Q: An aspartate sits in a loop between helices, in the middle of a site on region 4 of Sigma-70 from Mycoplasmatota. How does this antibody Fv meet it?

The target sequence is: MNKDIKDIENREHLLELFDKFNSFLTQTQKQAFQLYFIEDLSYSEVANITATTRSGAYDSVNKAIKKLLDIEAKMQ

The starting Fv is: VH: QVQLVQSGAEVKKPGASVKVSCKASGYTFTYVRMHWVRQAPGQGLEWMGRIDPRYNTIKYAPRLQDRVTMTRDTSTSTVYMELSSLRSEDTAVYYCARQEYAGPPYLDYWGQGTTVTVSS VL: DVVMTQSPLSLPVTLGQPASISCKSSQSLEDDFDPTRFNWFQQRPGQSPRRLIYELSKRSSGVPDRFSGSGSGTDFTLKISRVEAEDVGVYYCMQSEYHPPTFGQGTRLEIK

A: That aspartate is target D40. With HC for the heavy chain, LC for the light chain and each numbered sequentially, it forms a salt bridge with HC R33 and a hydrogen bond with HC Q99. The HC also covers the target helix around I8 to L15, while the LC lies over target S42 to E45 and R54 to Y58. All structures and outcomes here are computed predictions, untested by experiment.

Q: Is binding to the target preserved in the variant with HC R54N and HC Y55F?

A: Yes, it is predicted to be essentially preserved. In CDR-H2, HC N54 gives up the arginine's salt bridge to target E12 and its contact with target L15. HC F55 still rests against target L15 and also reaches I38, so added hydrophobic contact may offset the lost charge pair. The starting design stays in place.

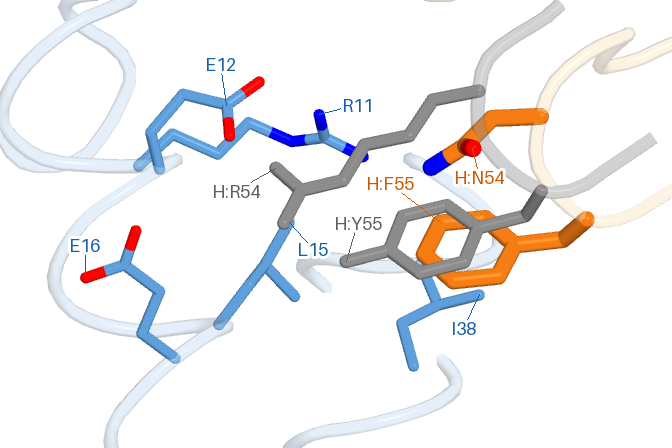
HC R54N and Y55F near target E12, L15 and I38, with old side chains in gray, new ones in orange and target residues in blue. In every panel, a dashed line is a polar contact in that particular model; the text counts only contacts that most of the models share.

Q: Tell me if HC R33L with LC D34Y and LC S96N compromises binding.

A: Yes, predicted binding is severely compromised. HC R33 had held target D40 and the F37 backbone, LC D34 had hydrogen-bonded to target Y36, and LC S96 had only grazed target E45. The variant cannot be placed reliably, so its contacts are unknown. Losing the polar anchors is a plausible cause, but no single substitution can be blamed.

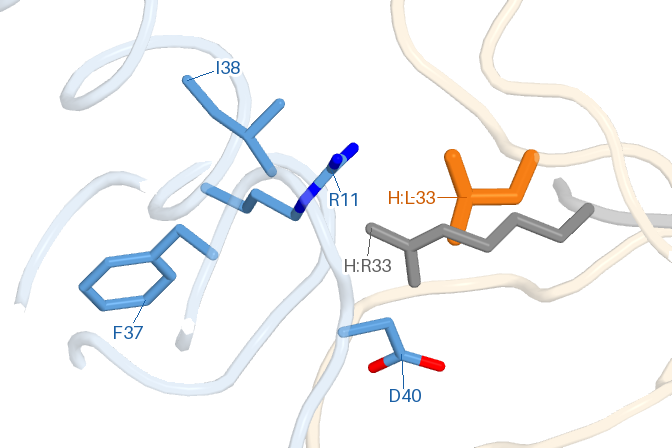
HC R33L beside target R11, F37, I38 and D40.

Q: Would HC T57V with LC F33Y disrupt binding to the target?

A: No, the pair enhances predicted binding. Where HC T57 only brushed target I38, the similarly sized but nonpolar valine settles against I38 and E39. LC Y33, in CDR-L1, keeps the phenylalanine's place among target Y43, R54, S55 and Y58. Elsewhere, HC R50 gains a salt bridge and a backbone hydrogen bond with target D40, and HC Y55 reaches target D19. A snugger CDR-H2 may explain the gain, though either substitution could contribute. Both carry forward in the best design so far.

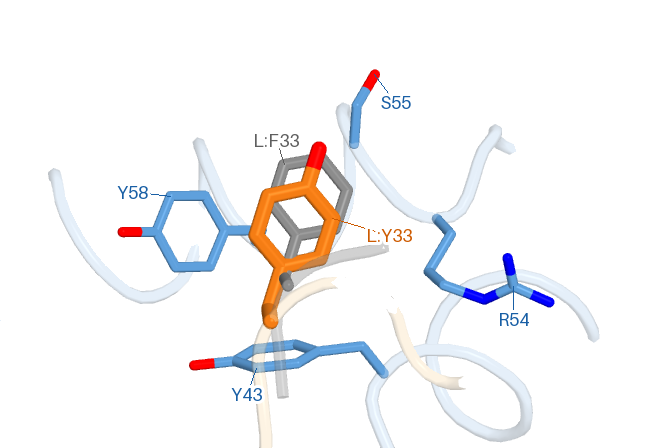
LC F33Y among target Y43, R54, S55 and Y58.

Q: Is HC A102S with LC D34E likely to be harmful to binding?

A: Yes, it is predicted to be harmful. HC A102, in CDR-H3, had nestled against target D7, I8 and R11, whereas the serine only skims K6 and D7. The longer LC E34 keeps its hydrogen bond to target Y36 and adds contact with that residue. Salt bridges disappear between HC R50 and target D40 and between LC D32 and target R54, and these losses may outweigh the addition.

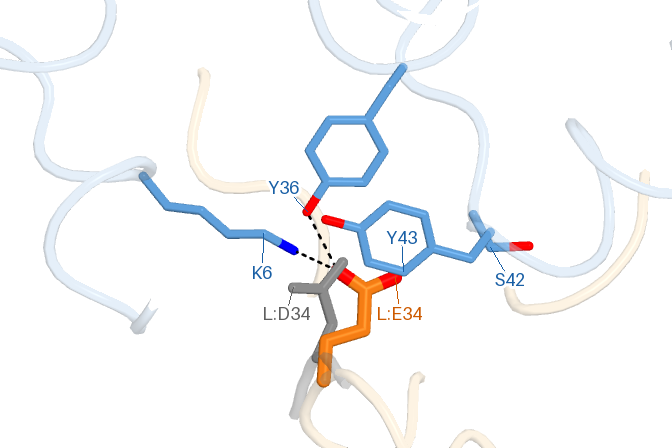
LC D34E next to target Y36, S42 and Y43.

Q: Is the variant with HC Y31W, HC Y55T and LC D34S predicted to be the better binder here?

A: No, it is predicted worse. HC W31 lies against target I8 instead of E12. HC T55 loses the tyrosine's contacts with target L15, D19 and I38, and LC S34 loses the hydrogen bond to target Y36 and most of the contact with Y43. Both small side chains seem too short to bridge the gap. The salt bridges from HC R54 to target D19 and from LC D32 to target R54 go as well.

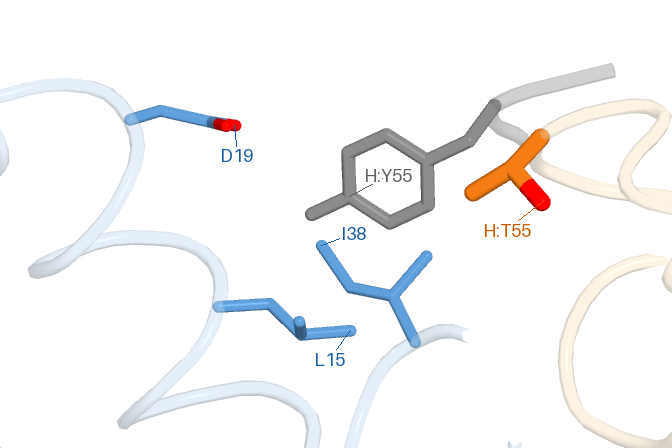
HC Y55T facing target L15, D19 and I38.

Q: Is binding preserved with HC Y31R, HC D52N and HC Y101N?

A: Preserved and improved, by prediction. HC R31 lies against target E12 as the tyrosine did, now with a complementary charge. HC N52 hydrogen-bonds to the backbone of target I38, a residue the aspartate scarcely reached. HC N101 gives up contact with target I8, and some links to target E39 and D40 drop out, including the HC R50 salt bridge. A new hydrogen-bond donor and a more positive HC plausibly suit this acidic surface, but the credit cannot be divided. All three substitutions join the best design so far.

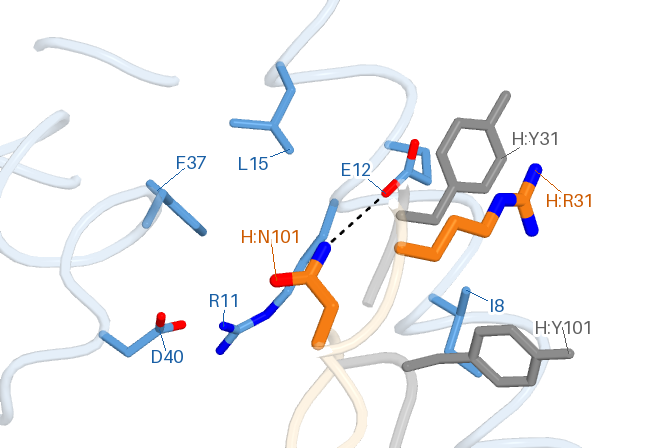
HC Y31R and Y101N with target I8, R11, E12 and D40.

Q: Tell me if HC P105Q with LC E97K compromises binding.

A: Yes, modelled binding is badly compromised. In CDR-L3, LC E97 had lain against target S44 and hydrogen-bonded to it. Lysine keeps only the backbone bond to target S42, and LC Y98 also comes away from S44. A carboxylate can accept a hydrogen bond from serine and lysine's amine cannot, which may be the trouble. HC Q105 merely grazes target D4, where proline had no lasting contact, and new hydrogen bonds elsewhere to target D4 and D40 do not compensate.

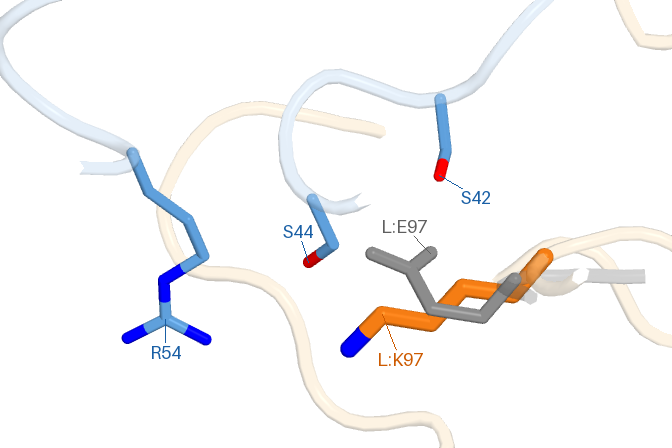
LC E97K beside target S42, S44 and R54.

Q: Would LC E97K disrupt binding when paired with HC A102S?

A: Yes, predicted binding is heavily disrupted. LC K97 and Y98 again let go of target S44, although LC D31 picks up a hydrogen bond there. HC S102 and E100 lose contact with target I8, and LC D32 loses its salt bridge to target R54. The shared lysine is the natural suspect, though neither round isolates it.

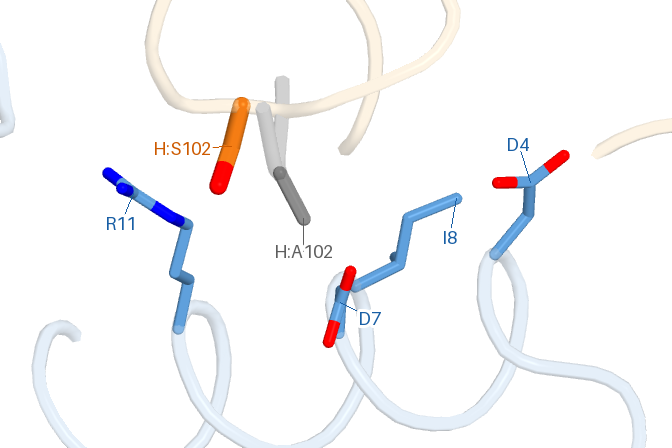
HC A102S near target D4, D7, I8 and R11.

Q: Is HC R33F with LC D34E likely to be harmful to binding?

A: No, it is expected to be neutral. In CDR-H1, HC F33 trades the arginine's salt bridge and hydrogen bond for a seat along target I38, E39 and D40. HC Q99 and LC R37 gain hydrogen bonds to target D40, perhaps standing in for the arginine, and LC E34 still holds target Y36 and Y43. Salt bridges to target E39 and R54 are lost. The changes appear to balance, and the best design so far stands.

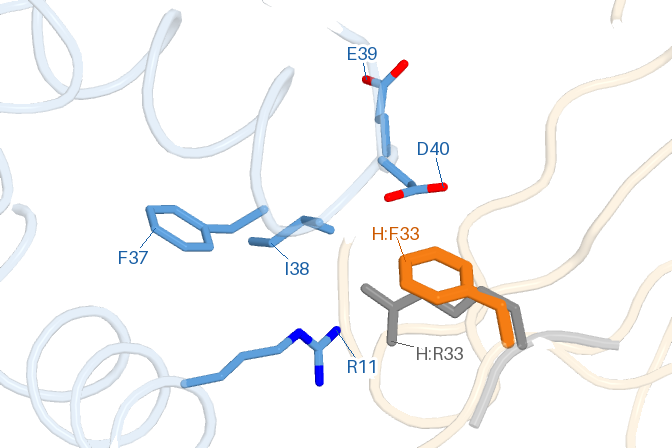
HC R33F alongside target F37, I38, E39 and D40.

Q: Is the variant with HC G103E and LC D31W predicted to be the better binder?

A: No, it is predicted worse, although both positions go from marginal to real contact. HC E103 hydrogen-bonds to target Y36, and LC W31 lies against target Y43, R54 and Y58. However, LC Y33 loses target Y43, LC D32 loses its salt bridge to target R54, and HC E100 leaves target I8. The bulky indole may be competing with its neighbours for surface they already use.

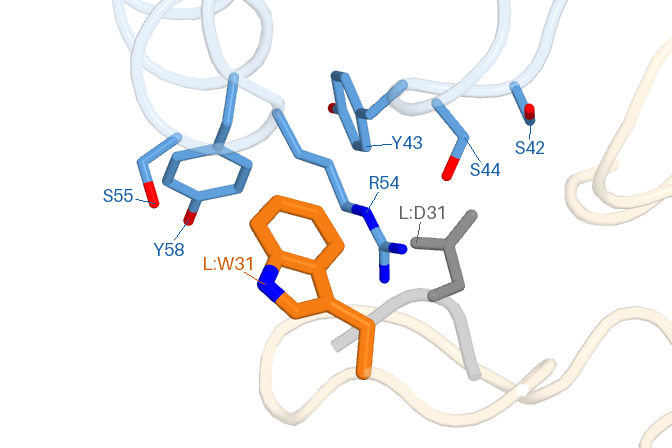
LC D31W with target Y43, R54 and Y58.

Q: Is binding preserved with HC R54M, HC Y55A and HC P104N?

A: No, it is predicted to be reduced. HC M54 loses the arginine's salt bridges to target E12 and D19 and its contact with L15. HC A55 retains only a glancing touch on target I38, where the tyrosine also covered L15 and D19. HC position 104 has little contact either way, so the stripped CDR-H2 is the likelier cause. The first round tolerated losing that arginine with a ring still beside it, though in an earlier design.

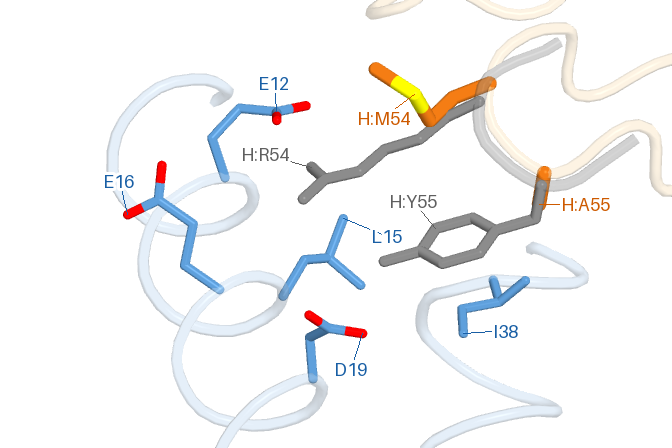
HC R54M and Y55A opposite target E12, L15, D19 and I38.

Q: Tell me if HC Y55F with LC Y33T compromises binding.

A: Yes, computed binding is greatly compromised, and no dependable arrangement of the complex emerges. HC F55 lacks the hydroxyl that bonded to target D19, while LC T33 lacks the ring that sat among target Y43, R54, S55 and Y58. Since HC Y55F was tolerated in the first round, the missing LC ring is the more probable cause.

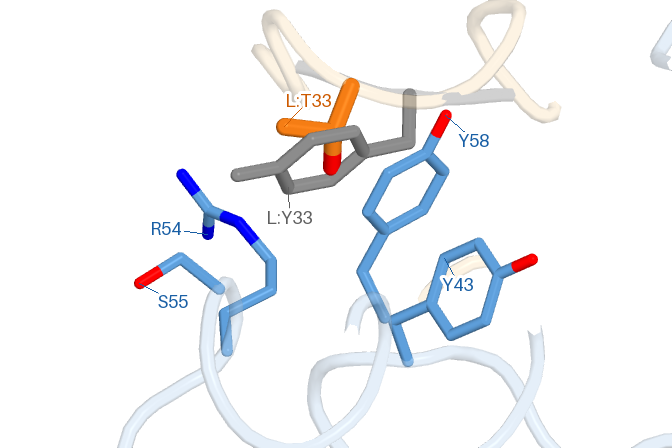
LC Y33T among target Y43, R54, S55 and Y58.

Q: Would HC P104H, LC D34E and LC E97K together disrupt binding?

A: Yes, predicted binding is sharply disrupted. LC K97 again loses target S44, and here it sits near the like charge of target R54, whose salt bridge moves from LC D32 to LC D31. LC E34 keeps target Y36 and Y43, and HC H104 is as peripheral as the proline. Large losses with different partners strengthen the case against the lysine.

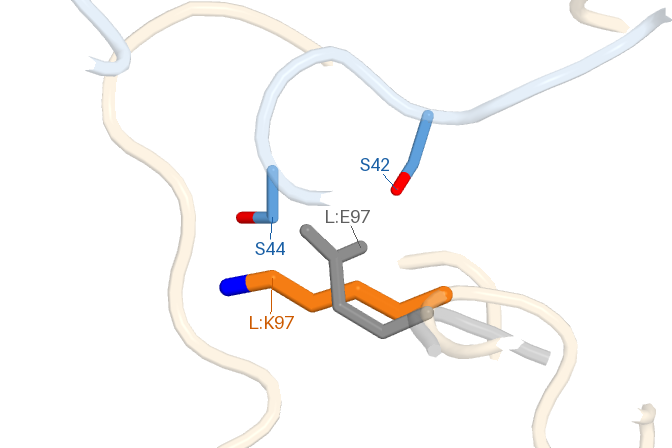
LC E97K next to target S42 and S44.

Q: Is HC R33Y with LC R37Q likely to be harmful to binding?

A: Yes, harm is predicted. HC Y33 keeps the hydrogen bond to the target F37 backbone and still touches D40, but cannot form the salt bridge. LC Q37 loses the arginine's contact with target S42, and LC E97 sits less closely on target S44. Phenylalanine at HC 33 also lacked the salt bridge yet was tolerated, so the loosened LC may matter here.

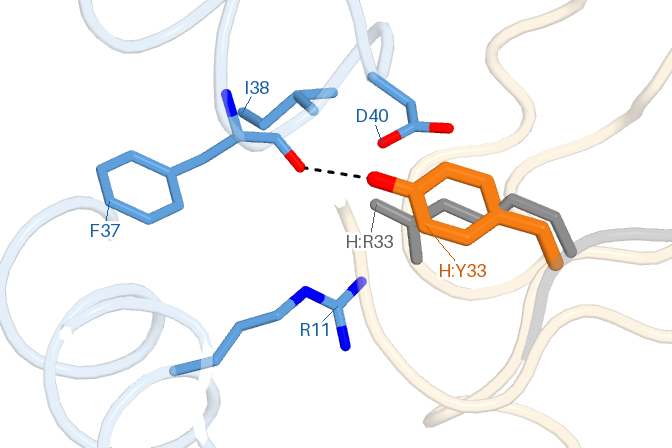
HC R33Y beside target R11, F37, I38 and D40.

Q: Is the variant with HC I58K, HC A102S and HC P104H predicted to be the better binder?

A: No, it is predicted comparable and is not kept. HC positions 58 and 104 make no lasting contact before or after. HC S102 touches target D40 where the alanine touched I8, and LC Y98 gains a hydrogen bond to target R54, in what looks like an even exchange.

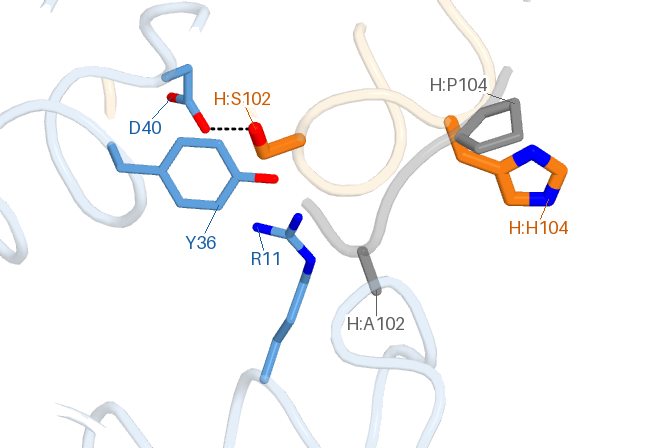
HC A102S and P104H near target R11, Y36 and D40, with the old binder laid onto the new pose.

Q: Which design comes out best overall?

A: The one from the sixth round, carrying HC Y31R, D52N, T57V and Y101N with LC F33Y. It is predicted to bind far better than the start, and its interface is modelled with confidence.

Its sequence is: VH: QVQLVQSGAEVKKPGASVKVSCKASGYTFTRVRMHWVRQAPGQGLEWMGRINPRYNVIKYAPRLQDRVTMTRDTSTSTVYMELSSLRSEDTAVYYCARQENAGPPYLDYWGQGTTVTVSS VL: DVVMTQSPLSLPVTLGQPASISCKSSQSLEDDYDPTRFNWFQQRPGQSPRRLIYELSKRSSGVPDRFSGSGSGTDFTLKISRVEAEDVGVYYCMQSEYHPPTFGQGTRLEIK

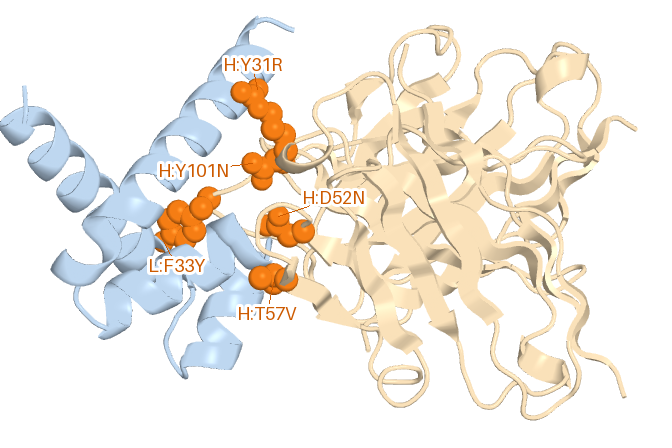
The whole final complex, with the target in pale blue, the binder in pale orange and side chains that differ from the start as orange spheres.

Q: So what does this target want from a binder?

A: Around target F37 to D40, the predictions favor positive charges and hydrogen-bond donors, as at HC R33, R50, N52 and K59, with a small hydrophobe at HC 57. Phenylalanine at HC 33 is tolerated alongside LC D34E. Over target E12, L15 and D19, they favor a ring at HC 55 with HC R54 beside it. On the LC, they favor a ring at 33 for the patch around target Y43 and Y58, an acid at 34 for target Y36, and glutamate at 97 for target S44.

Because substitutions always come in groups, each preference is an inference. The predictions weigh against lysine at LC 97, small side chains at LC 33 or HC 55, and bulk at LC 31 that gains contact at its neighbours' expense.